Scientist: The target is a CRM domain-containing protein from Lactobacillaceae.
Target sequence: MSSENLNNKQKKWLKAQAHTMRPVVQVGKEGCSPEWLEQLKLAIEKRELLKISVLANAAVDELETKEFLEANSKMQVIQILGHVLTVYCPAKKLANRNFSTQLKQLASTKE
Starting nanobody, numbered sequentially along its chain: QVQLVESGGGLVQPGRSLRLSCAASGYISSKALMAWYRQAPGKQRELVASITGRGRTKYADSVKGRFTISRDNGKNTVYLQMNSLKPEDTAVYYCNVGYPDYWGQGTQVTVSS

Computed backbone of the complex, before any changes:
């Protein structure tokens, strides 16, 4: 589940859960640096699902941010709307598995 | 498991140059973030330079203009050209691939008059 591709039902469910979330991470002038990625990994470990806002002055755009995340982590970008990316990564700690447990149930059901 | 092997370290006089190389023993994505870190005795490990798969570079302020990170397309190799070396550059230099998080064993660089 953690690094495996999400099916369409799982992606739709995650988008619905994220609909009212506000971005908690930003991409700015420094772009997608090693330090930025480490802070993001800490945040997404606690949340599993979060939004990233790419600022107007960012060194990279949304597509390059997606490429960077997917090449340099287990994170999956499930949606890009405007300047906002919705990003999923299952947590390692059981206590933080707010969404990944539900996704396993969706994988066992047919669409 | 992929192993990272650093080479090119040594003892040099101030003002001289060294070129560090880091080769991976297995597959590393051409889009992977690659980096050099260093650790001096009694200090925390610090980022020296990084390079993304698209070639975007970042440098620590203390090395800007003197060091250049580069990568060889398709060879899983990253380089650090270190010019105008100073005694404060003395450290063990570590190669890193950001994902999977692989680290080399390090190569010693000593800059001494």
């Amino acid at each position: 589940m953690s690094s495996e591709n999400l099916n369409n039902k799982q992606k739709k469910w995650l988008k619905a859960q994220a609909h009212t979330m506000r971005p908690v991470v930003q991409v700015g002038k420094e772009g997608c640096s090693p330090e930025w990625l480490e802070q993001l990994k800490l945040a997404i470990e606690k949340r599993e699902l979060l939004k990233i806002s790419v600022l107007a002055n960012a060194a990279v755009d949304e597509l390059e941010t997606k490429e960077f995340l997917e090449a340099n982590s287990k994170m999956q970008v499930i949606q890009i709307l405007g300047h906002v990316l919705t990003v999923y990564c299952p947590a390692k700690k059981l206590a933080n598995r707010n969404f990944s447990t539900q996704l396993k149930q969706l994988a066992s059901t047919k669409e | 498991q992929v192993q990272l092997v650093e080479s090119g370290g040594g003892l040099v006089q101030p003002g001289r140059s060294l070129r560090l190389s880091c080769a991976a023993s297995g597959y590393i994505s051409s889009k992977a973030l690659m980096a050099w870190y260093r650790q001096a005795p009694g200090k925390q490990r610090e980022l020296v330079a990084s390079i993304t798969g698209r070639g975007r570079t970042k440098y620590a302020d203390s090395v800007k203009g003197r060091f250049t990170i580069s990568r060889d397309n398709g060879k899983n190799t990253v380089y650090l050209q270190m010019n105008s070396l100073k005694p404060e550059d003395t450290a063990v230099y570590y190669c890193n691939v950001g994902y999977p998080d692989y680290w080399g064993q390090g190569t010693q660089v000593t800059v001494s008059s």
Everything said here about structure or binding comes from computation; none of it was measured in an assay. The starting nanobody is the reference for the first step, Y99L in CDR3. Is binding to the target preserved in the Y99L variant?

Colleague: No, it's predicted to be much reduced, so the starting design remains the reference. In that design, the binder's Y99 lies against N72, S73 and K74 of the target, where a helix runs into a loop. For L99 the model gives no placement I'd trust, so there are no new contacts to compare. A likely reason is that leucine has neither the aromatic ring nor the hydroxyl that tyrosine brings to this fairly polar patch.

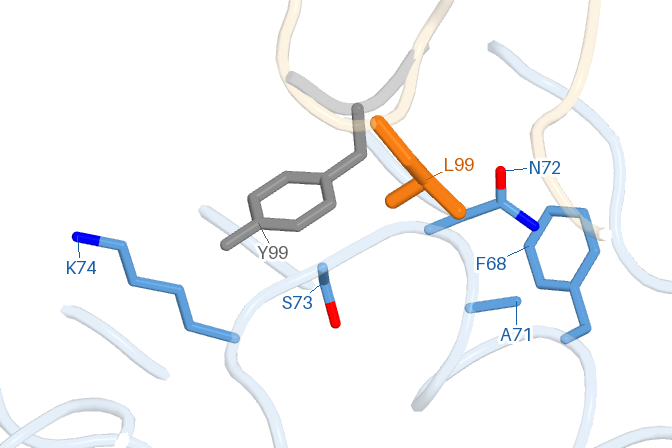
Close-up of Y99L, with the old side chain in gray, the new one in orange and the target's F68, A71, N72, S73 and K74 in blue; the variant is laid onto the earlier design's pose. Each close-up shows one of several predicted models, with close polar atoms joined by dashes; the discussion ignores those that don't recur across predictions.

Scientist: The next step moves to CDR2, with S50G. Predict the direction in which it shifts affinity for the target.

Colleague: Downward; affinity likely drops a long way, and the reference is unchanged. The binder's S50 sits against the target's P34. Glycine has no side chain to offer there, and the model finds no reliable position for it. Losing that small contact surface may be part of the problem, though a drop this large seems more than one modest contact would explain.

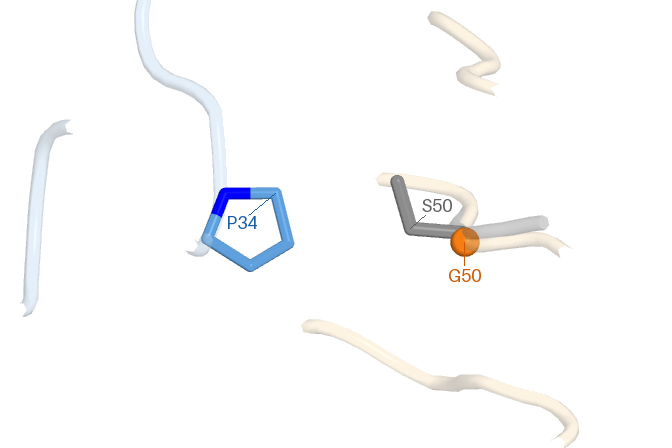
Close-up of S50G, with the target's P34 drawn.

Scientist: Back to CDR3 for Y99W, which keeps an aromatic side chain. How does it change affinity for the target?

Colleague: Probably lowers it, and plainly, though the predicted loss is not in the "large" class given to Y99L. The reference keeps Y99, with its contacts to the target's N72, S73 and K74. W99 gets no dependable pose, so what it would touch is unknown. Tryptophan is aromatic but bulkier than tyrosine and has no hydroxyl. My inference is that an aromatic ring alone isn't enough here, and that size or the hydroxyl matters too.

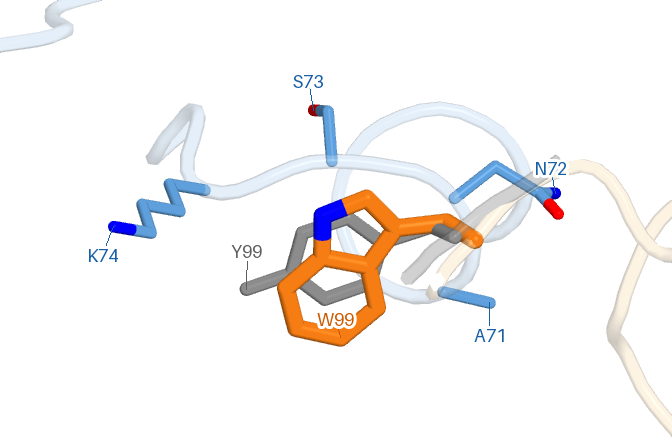
Close-up of Y99W, with the target's A71, N72, S73 and K74 drawn.

Scientist: The same position again, now with isoleucine. I'm worried Y99I might wreck binding. Should I be?

Colleague: Yes, binding is predicted to worsen by a large margin, so Y99 stays in the reference. The tyrosine's contacts with the target's N72, S73 and K74 are the ones at stake, and the model doesn't place I99 with any confidence. Isoleucine resembles leucine in being greasy and non-aromatic, so the same inference fits: an aliphatic side chain is a poor stand-in for tyrosine beside these polar residues.

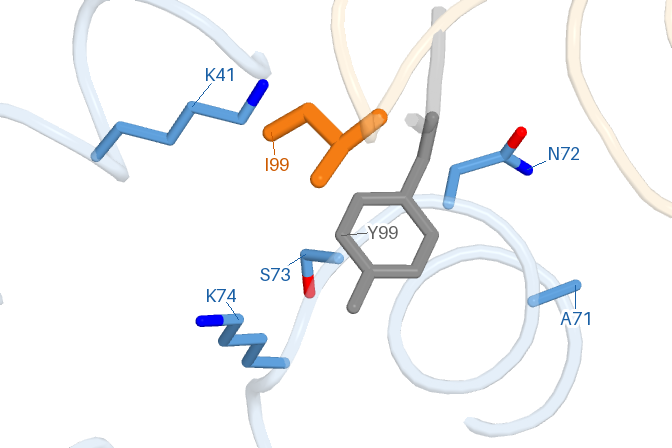
Close-up of Y99I, laid onto the earlier design's pose, with the target's K41, A71, N72, S73 and K74 drawn.

Scientist: Now CDR1, where A32H swaps a very small side chain for a larger, polar one. Any binding penalty?

Colleague: Yes, a heavy one is predicted, and the reference keeps A32. That alanine makes only slight contact with the target's N72, so little direct binding is being given up. H32 has no well-defined pose in the model. The likeliest explanation is size: histidine may need more room than alanine's spot allows.

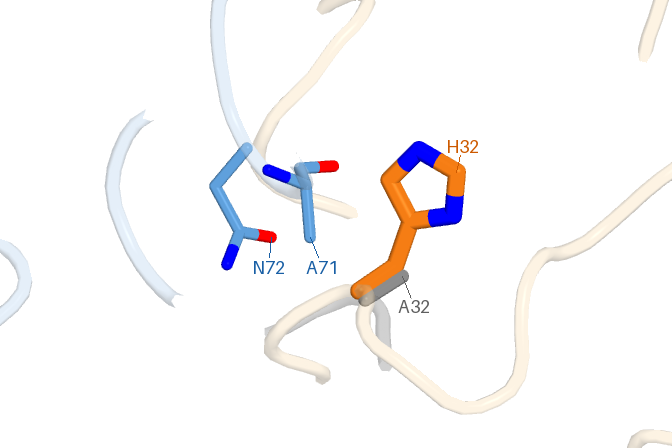
Close-up of A32H, laid onto the earlier design's pose, with the target's A71 and N72 drawn.

Scientist: The next step is R54K in CDR2, one basic residue for another. Could you kindly advise me whether it weakens or strengthens the grip of this binder on the target?

Colleague: Weakens it, and severely, according to the prediction; R54 remains in the reference. In that design R54 forms salt bridges with two target glutamates, E64 and E67, and also packs against E64. Lysine keeps the positive charge, yet the model can't settle where K54 goes. So charge alone appears insufficient. Arginine's larger, flatter charged group may be better suited to serving two acids at once.

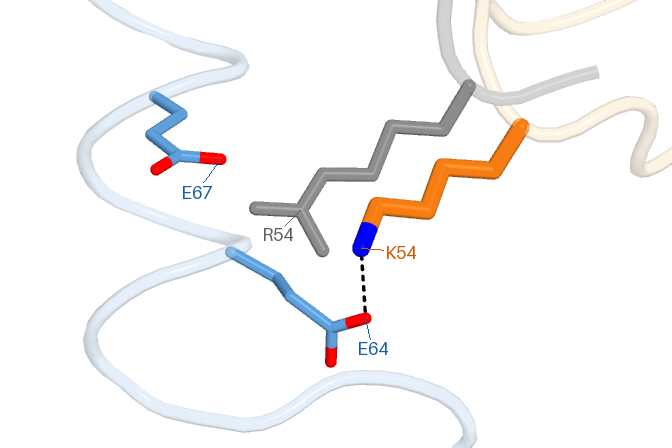
Close-up of R54K, with the target's E64 and E67 drawn.

Scientist: K31T comes next, in CDR1. Is binding to the target preserved in that variant?

Colleague: No, it's sharply reduced in the prediction, and the reference holds. The binder's K31 packs against the target's E67 and forms a salt bridge with it, while its backbone hydrogen-bonds to N72. The model offers no firm pose for T31. Threonine is short and uncharged, so it cannot replace the salt bridge to E67, which is probably a good part of the loss.

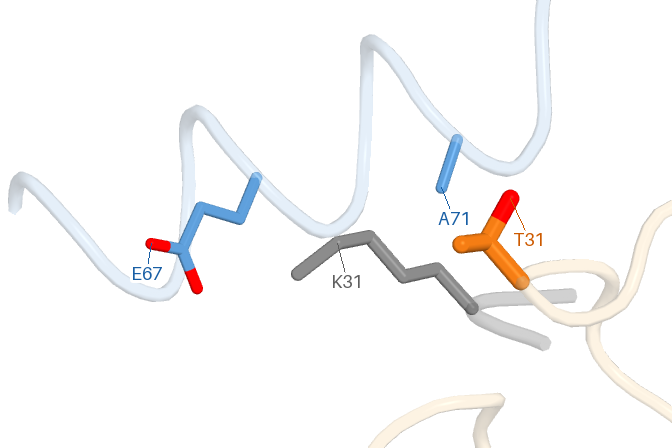
Close-up of K31T, with the target's E67 and A71 drawn.

Scientist: Staying in CDR1, the next substitution is L33Y. Predict the direction in which it shifts affinity for the target.

Colleague: Downward; affinity likely falls steeply, so the reference keeps L33. That leucine packs against P34 and F68 of the target, and its backbone hydrogen-bonds to N72. Y33 is not placed with any certainty. Tyrosine is bigger than leucine and carries a polar hydroxyl, either of which could sit badly in a nonpolar contact that leucine already fills.

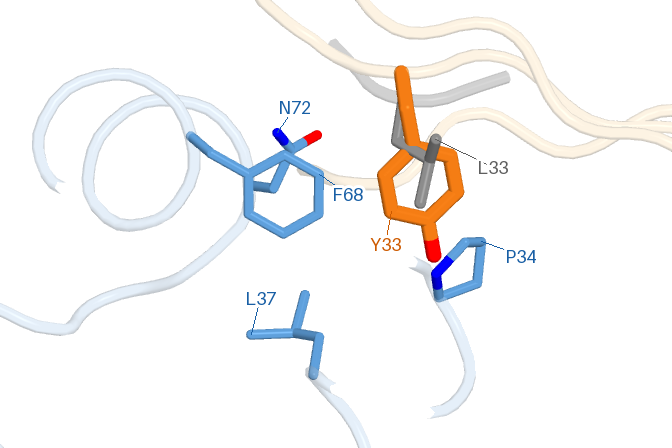
Close-up of L33Y, with the target's P34, L37, F68 and N72 drawn.

Scientist: R54 is changed again, this time to tyrosine. How does R54Y change affinity for the target?

Colleague: Probably lowers it, by a large amount, leaving the reference as it was. The arginine's salt bridges to the target's E64 and E67 are what the substitution puts at risk. Y54 has no trustworthy pose, but tyrosine is uncharged at ordinary pH and can't form those salt bridges wherever it lands. An aromatic ring doesn't seem to compensate between two acids.

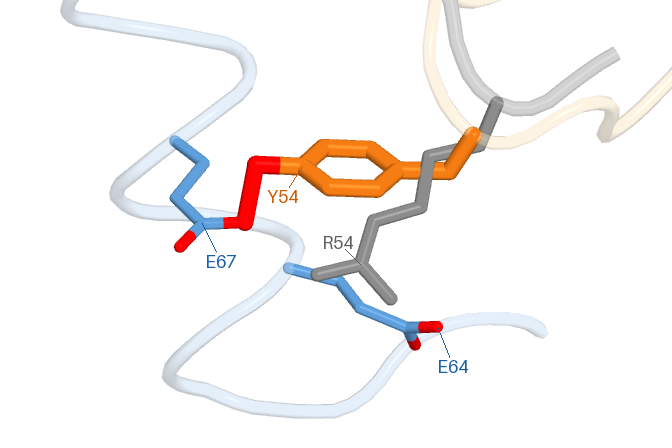
Close-up of R54Y, with the target's E64 and E67 drawn.

Scientist: L33 also gets a second trial, now with the smallest residue. I'm worried L33G might wreck binding. Should I be?

Colleague: Yes, binding is predicted to worsen greatly, and L33 stays. The reference leucine covers the target's P34 and F68. Glycine has nothing to cover them with, and the model's position for G33 isn't reliable. Taken with L33Y, the inference is that this spot suits a mid-sized nonpolar side chain: a larger, more polar one and an absent one both fare badly.

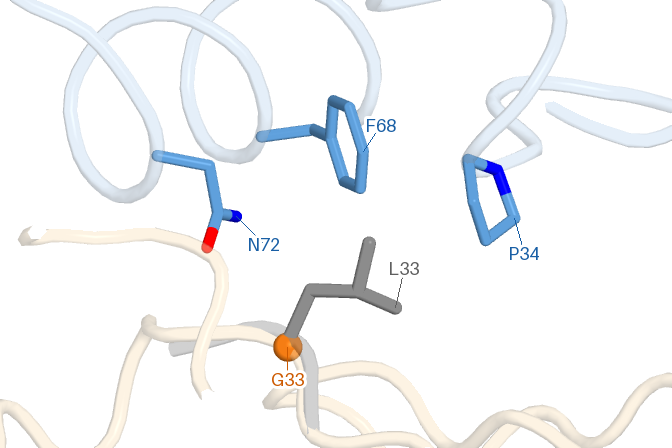
Close-up of L33G, laid onto the earlier design's pose, with the target's P34, F68 and N72 drawn.

Scientist: Next to it, A32L tries a larger nonpolar residue. Any binding penalty?

Colleague: Yes, a large one is predicted, and A32 remains in the reference. The alanine only grazes the target's N72, and the model has no clear answer for where L32 sits. Leucine is nonpolar, so polarity can't be the shared fault of this substitution and A32H. Bulk is the simpler inference.

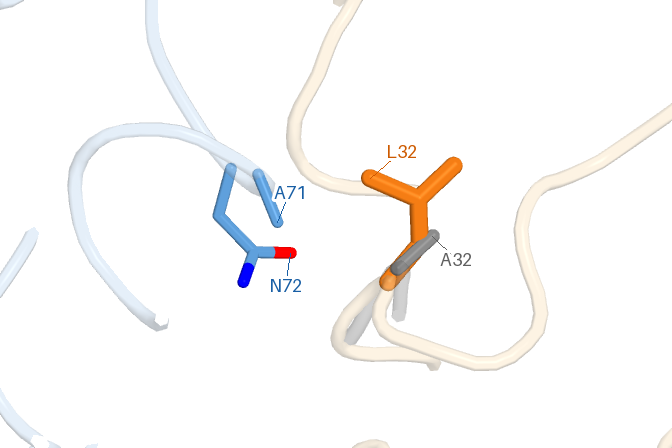
Close-up of A32L, with the target's A71 and N72 drawn.

Scientist: K31Y replaces the CDR1 lysine with an aromatic residue. Could you kindly advise me whether it weakens or strengthens the grip of this binder on the target?

Colleague: Weakens it, with a large predicted loss, so the reference still has K31. As before, that lysine packs against the target's E67 and pairs with its negative charge. Y31 lacks a confident placement. Tyrosine is much larger than threonine but equally unable to supply a positive charge, so both failures at this position fit the idea that E67 wants a basic partner.

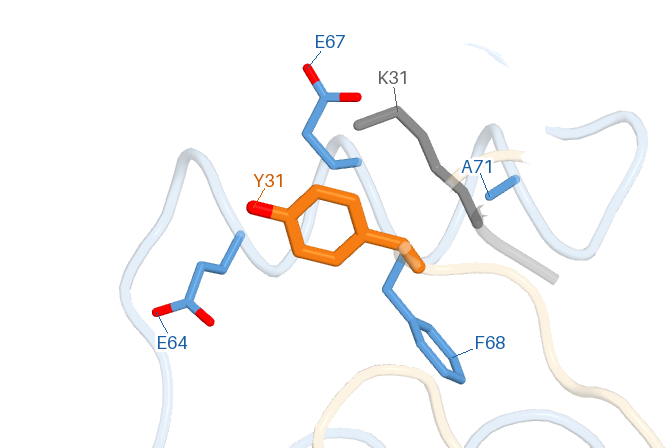
Close-up of K31Y, with the target's E64, E67, F68 and A71 drawn.

Scientist: A32V is a smaller increase in size than leucine. Is binding to the target preserved in the A32V variant?

Colleague: No, it's reduced in the prediction, plainly though not as heavily as with A32H or A32L. The reference doesn't change. Here the model does show a pose: where A32 lightly meets the target's N72, V32 lightly meets both A71 and N72. That extra touch evidently doesn't pay for itself. Valine is only a little larger than alanine, so the milder loss fits a size limit at this position.

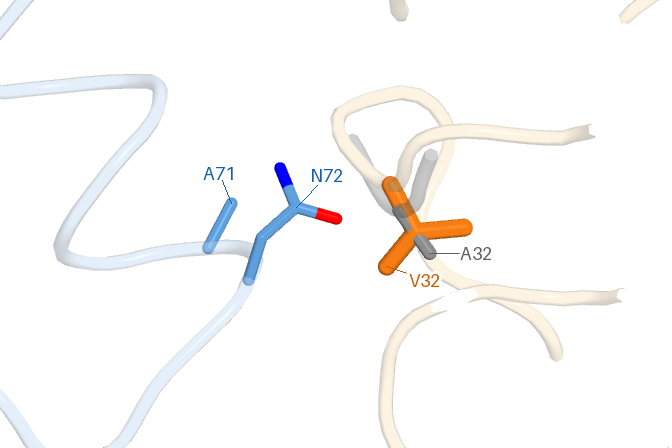
Close-up of A32V, with the target's A71 and N72 drawn.

Scientist: R54 comes up once more, as R54L. Predict the direction in which this shifts affinity for the target.

Colleague: Downward; affinity likely drops far below the reference, which keeps R54. Leucine gives up the positive charge that answers the target's E64 and E67, and no sound pose emerges for L54. A nonpolar side chain facing two glutamates is an unfavorable match, which probably accounts for much of the loss.

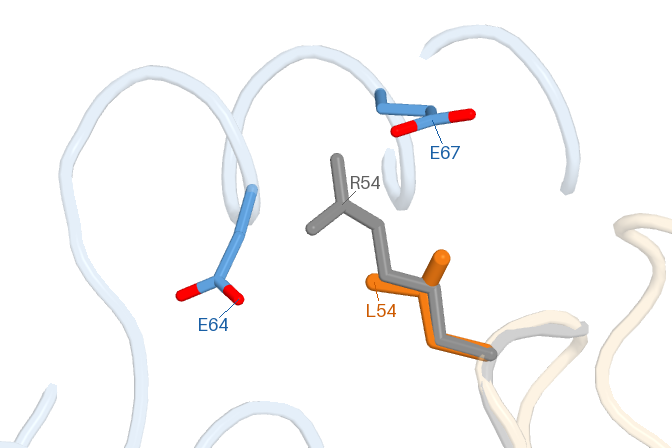
Close-up of R54L, with the target's E64 and E67 drawn.

Scientist: The next step is D101E in CDR3, one acid for a slightly longer one. How does it change affinity for the target?

Colleague: Probably raises it, so D101E is carried forward and becomes part of the reference. The contacts offer only a partial account. Neither D101 nor E101 has a lasting contact with the target. The one change seen is elsewhere: the binder's K31 now also packs against the target's A71, while keeping its interactions with E67 and N72. That may contribute, but how position 101 would bring it about isn't clear.

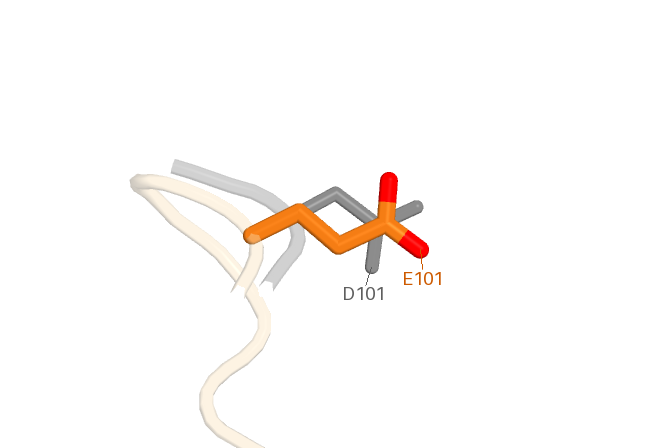
Close-up of D101E, with no target residue close enough to be drawn.

Scientist: With E101 in the reference, S50D goes back to CDR2. I'm worried it might wreck binding. Should I be?

Colleague: Yes, binding is predicted to worsen by a large margin, and the reference keeps S50 alongside E101. The serine packs against the target's P34, and D50 gets no pose worth relying on. Aspartate puts a negative charge beside a nonpolar proline, on a target surface that also carries several glutamates. That is a plausible cause. Since S50G also does badly, serine's small, neutral side chain looks hard to replace.

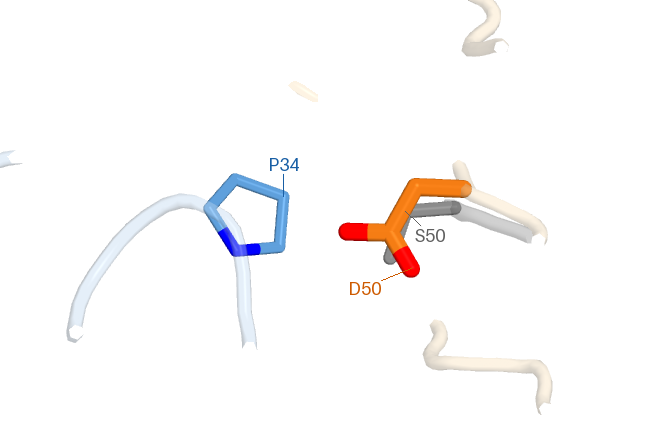
Close-up of S50D, with the target's P34 drawn.

Scientist: K58N, also in CDR2, removes a positive charge. Any binding penalty?

Colleague: None; it's a predicted bonus, and N58 joins E101 in the reference. K58 forms a salt bridge with the target's E30 and packs against S33. N58 gives up the salt bridge, but its side chain hydrogen-bonds to both the side chain and the backbone of E30, and it still packs against S33. The inference is that these hydrogen bonds more than make up for the lost charge pairing. Unlike E67, then, E30 doesn't seem to require a basic partner.

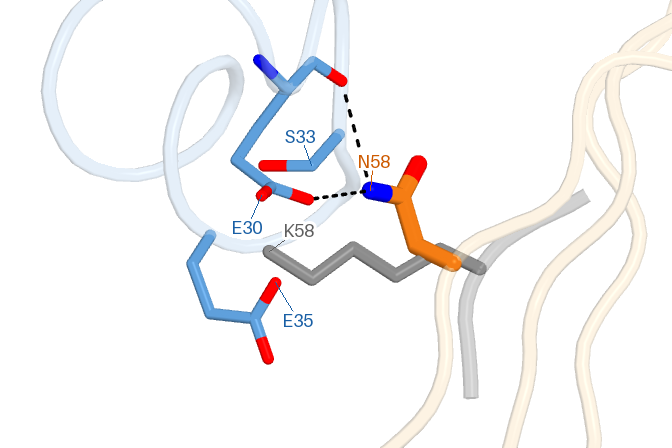
Close-up of K58N, with the target's E30, S33 and E35 drawn.

Scientist: The step after that is G98V in CDR3, made on the reference with E101 and N58. Could you kindly advise me whether it weakens or strengthens the grip of this binder on the target?

Colleague: Strengthens it, by prediction, so V98 is carried forward too. G98 has no stable contact with the target, whereas V98 packs against the target's L37. That is one nonpolar side chain meeting another, a likely source of the gain.

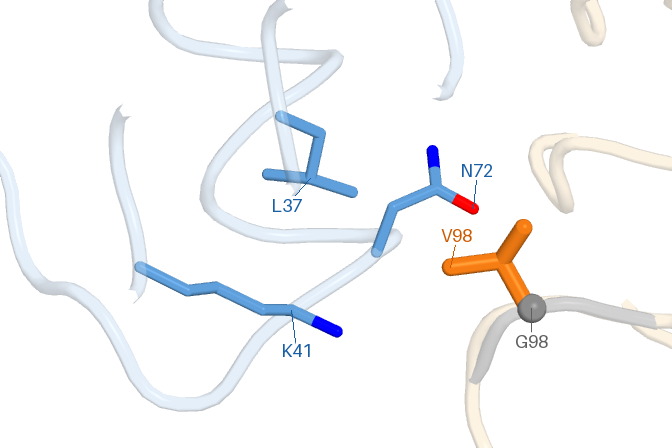
Close-up of G98V, with the target's L37, K41 and N72 drawn.

Scientist: That was the last step. Which design comes out best?

Colleague: The one carrying D101E, K58N and G98V together, which is predicted to bind far better than the starting nanobody.
Final sequence: QVQLVESGGGLVQPGRSLRLSCAASGYISSKALMAWYRQAPGKQRELVASITGRGRTNYADSVKGRFTISRDNGKNTVYLQMNSLKPEDTAVYYCNVVYPEYWGQGTQVTVSS

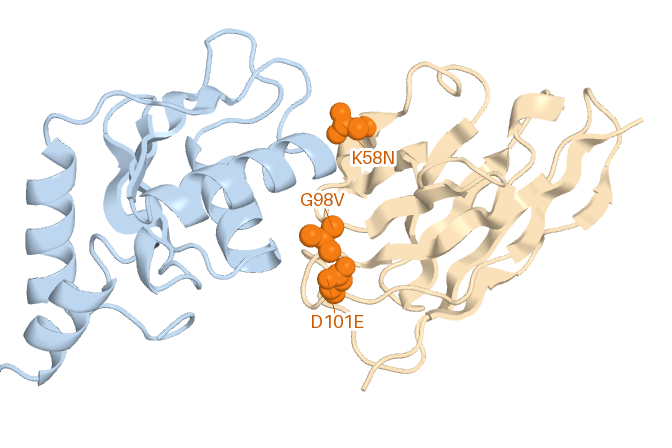
The whole final complex, with the target in pale blue, the binder in pale orange and the side chains that differ from the start shown as orange spheres.

Scientist: So what does this target want from a binder?

Colleague: The predictions favor basic residues facing its acidic helix. K31 pairs with E67, and R54 pairs with E64 and E67. Threonine and tyrosine fail at 31, and at 54 even lysine fails, so arginine itself seems to matter there. R56 also pairs with E64 and, in the final model, hydrogen-bonds to the backbone of A59, but no step tests it.

Beside the acids lies a nonpolar area. L33 covers P34 and F68, and both glycine and tyrosine are poor replacements. V98 adds a contact with L37. S50 should stay small and neutral against P34, since removing its side chain or adding a negative charge is predicted to hurt. L47 on P34 and T52 on F68 also contribute contacts, though neither is varied.

At the edges, Y99 suits N72, S73 and K74 better than leucine, isoleucine or tryptophan does. N58 suits E30 and S33 better than lysine does, apparently through hydrogen bonds. A32 should stay small, as even valine costs something.

Position 101 carries the most doubt: glutamate is favored over aspartate, but without touching the target. And all of this remains a set of predictions about binding until someone tests it.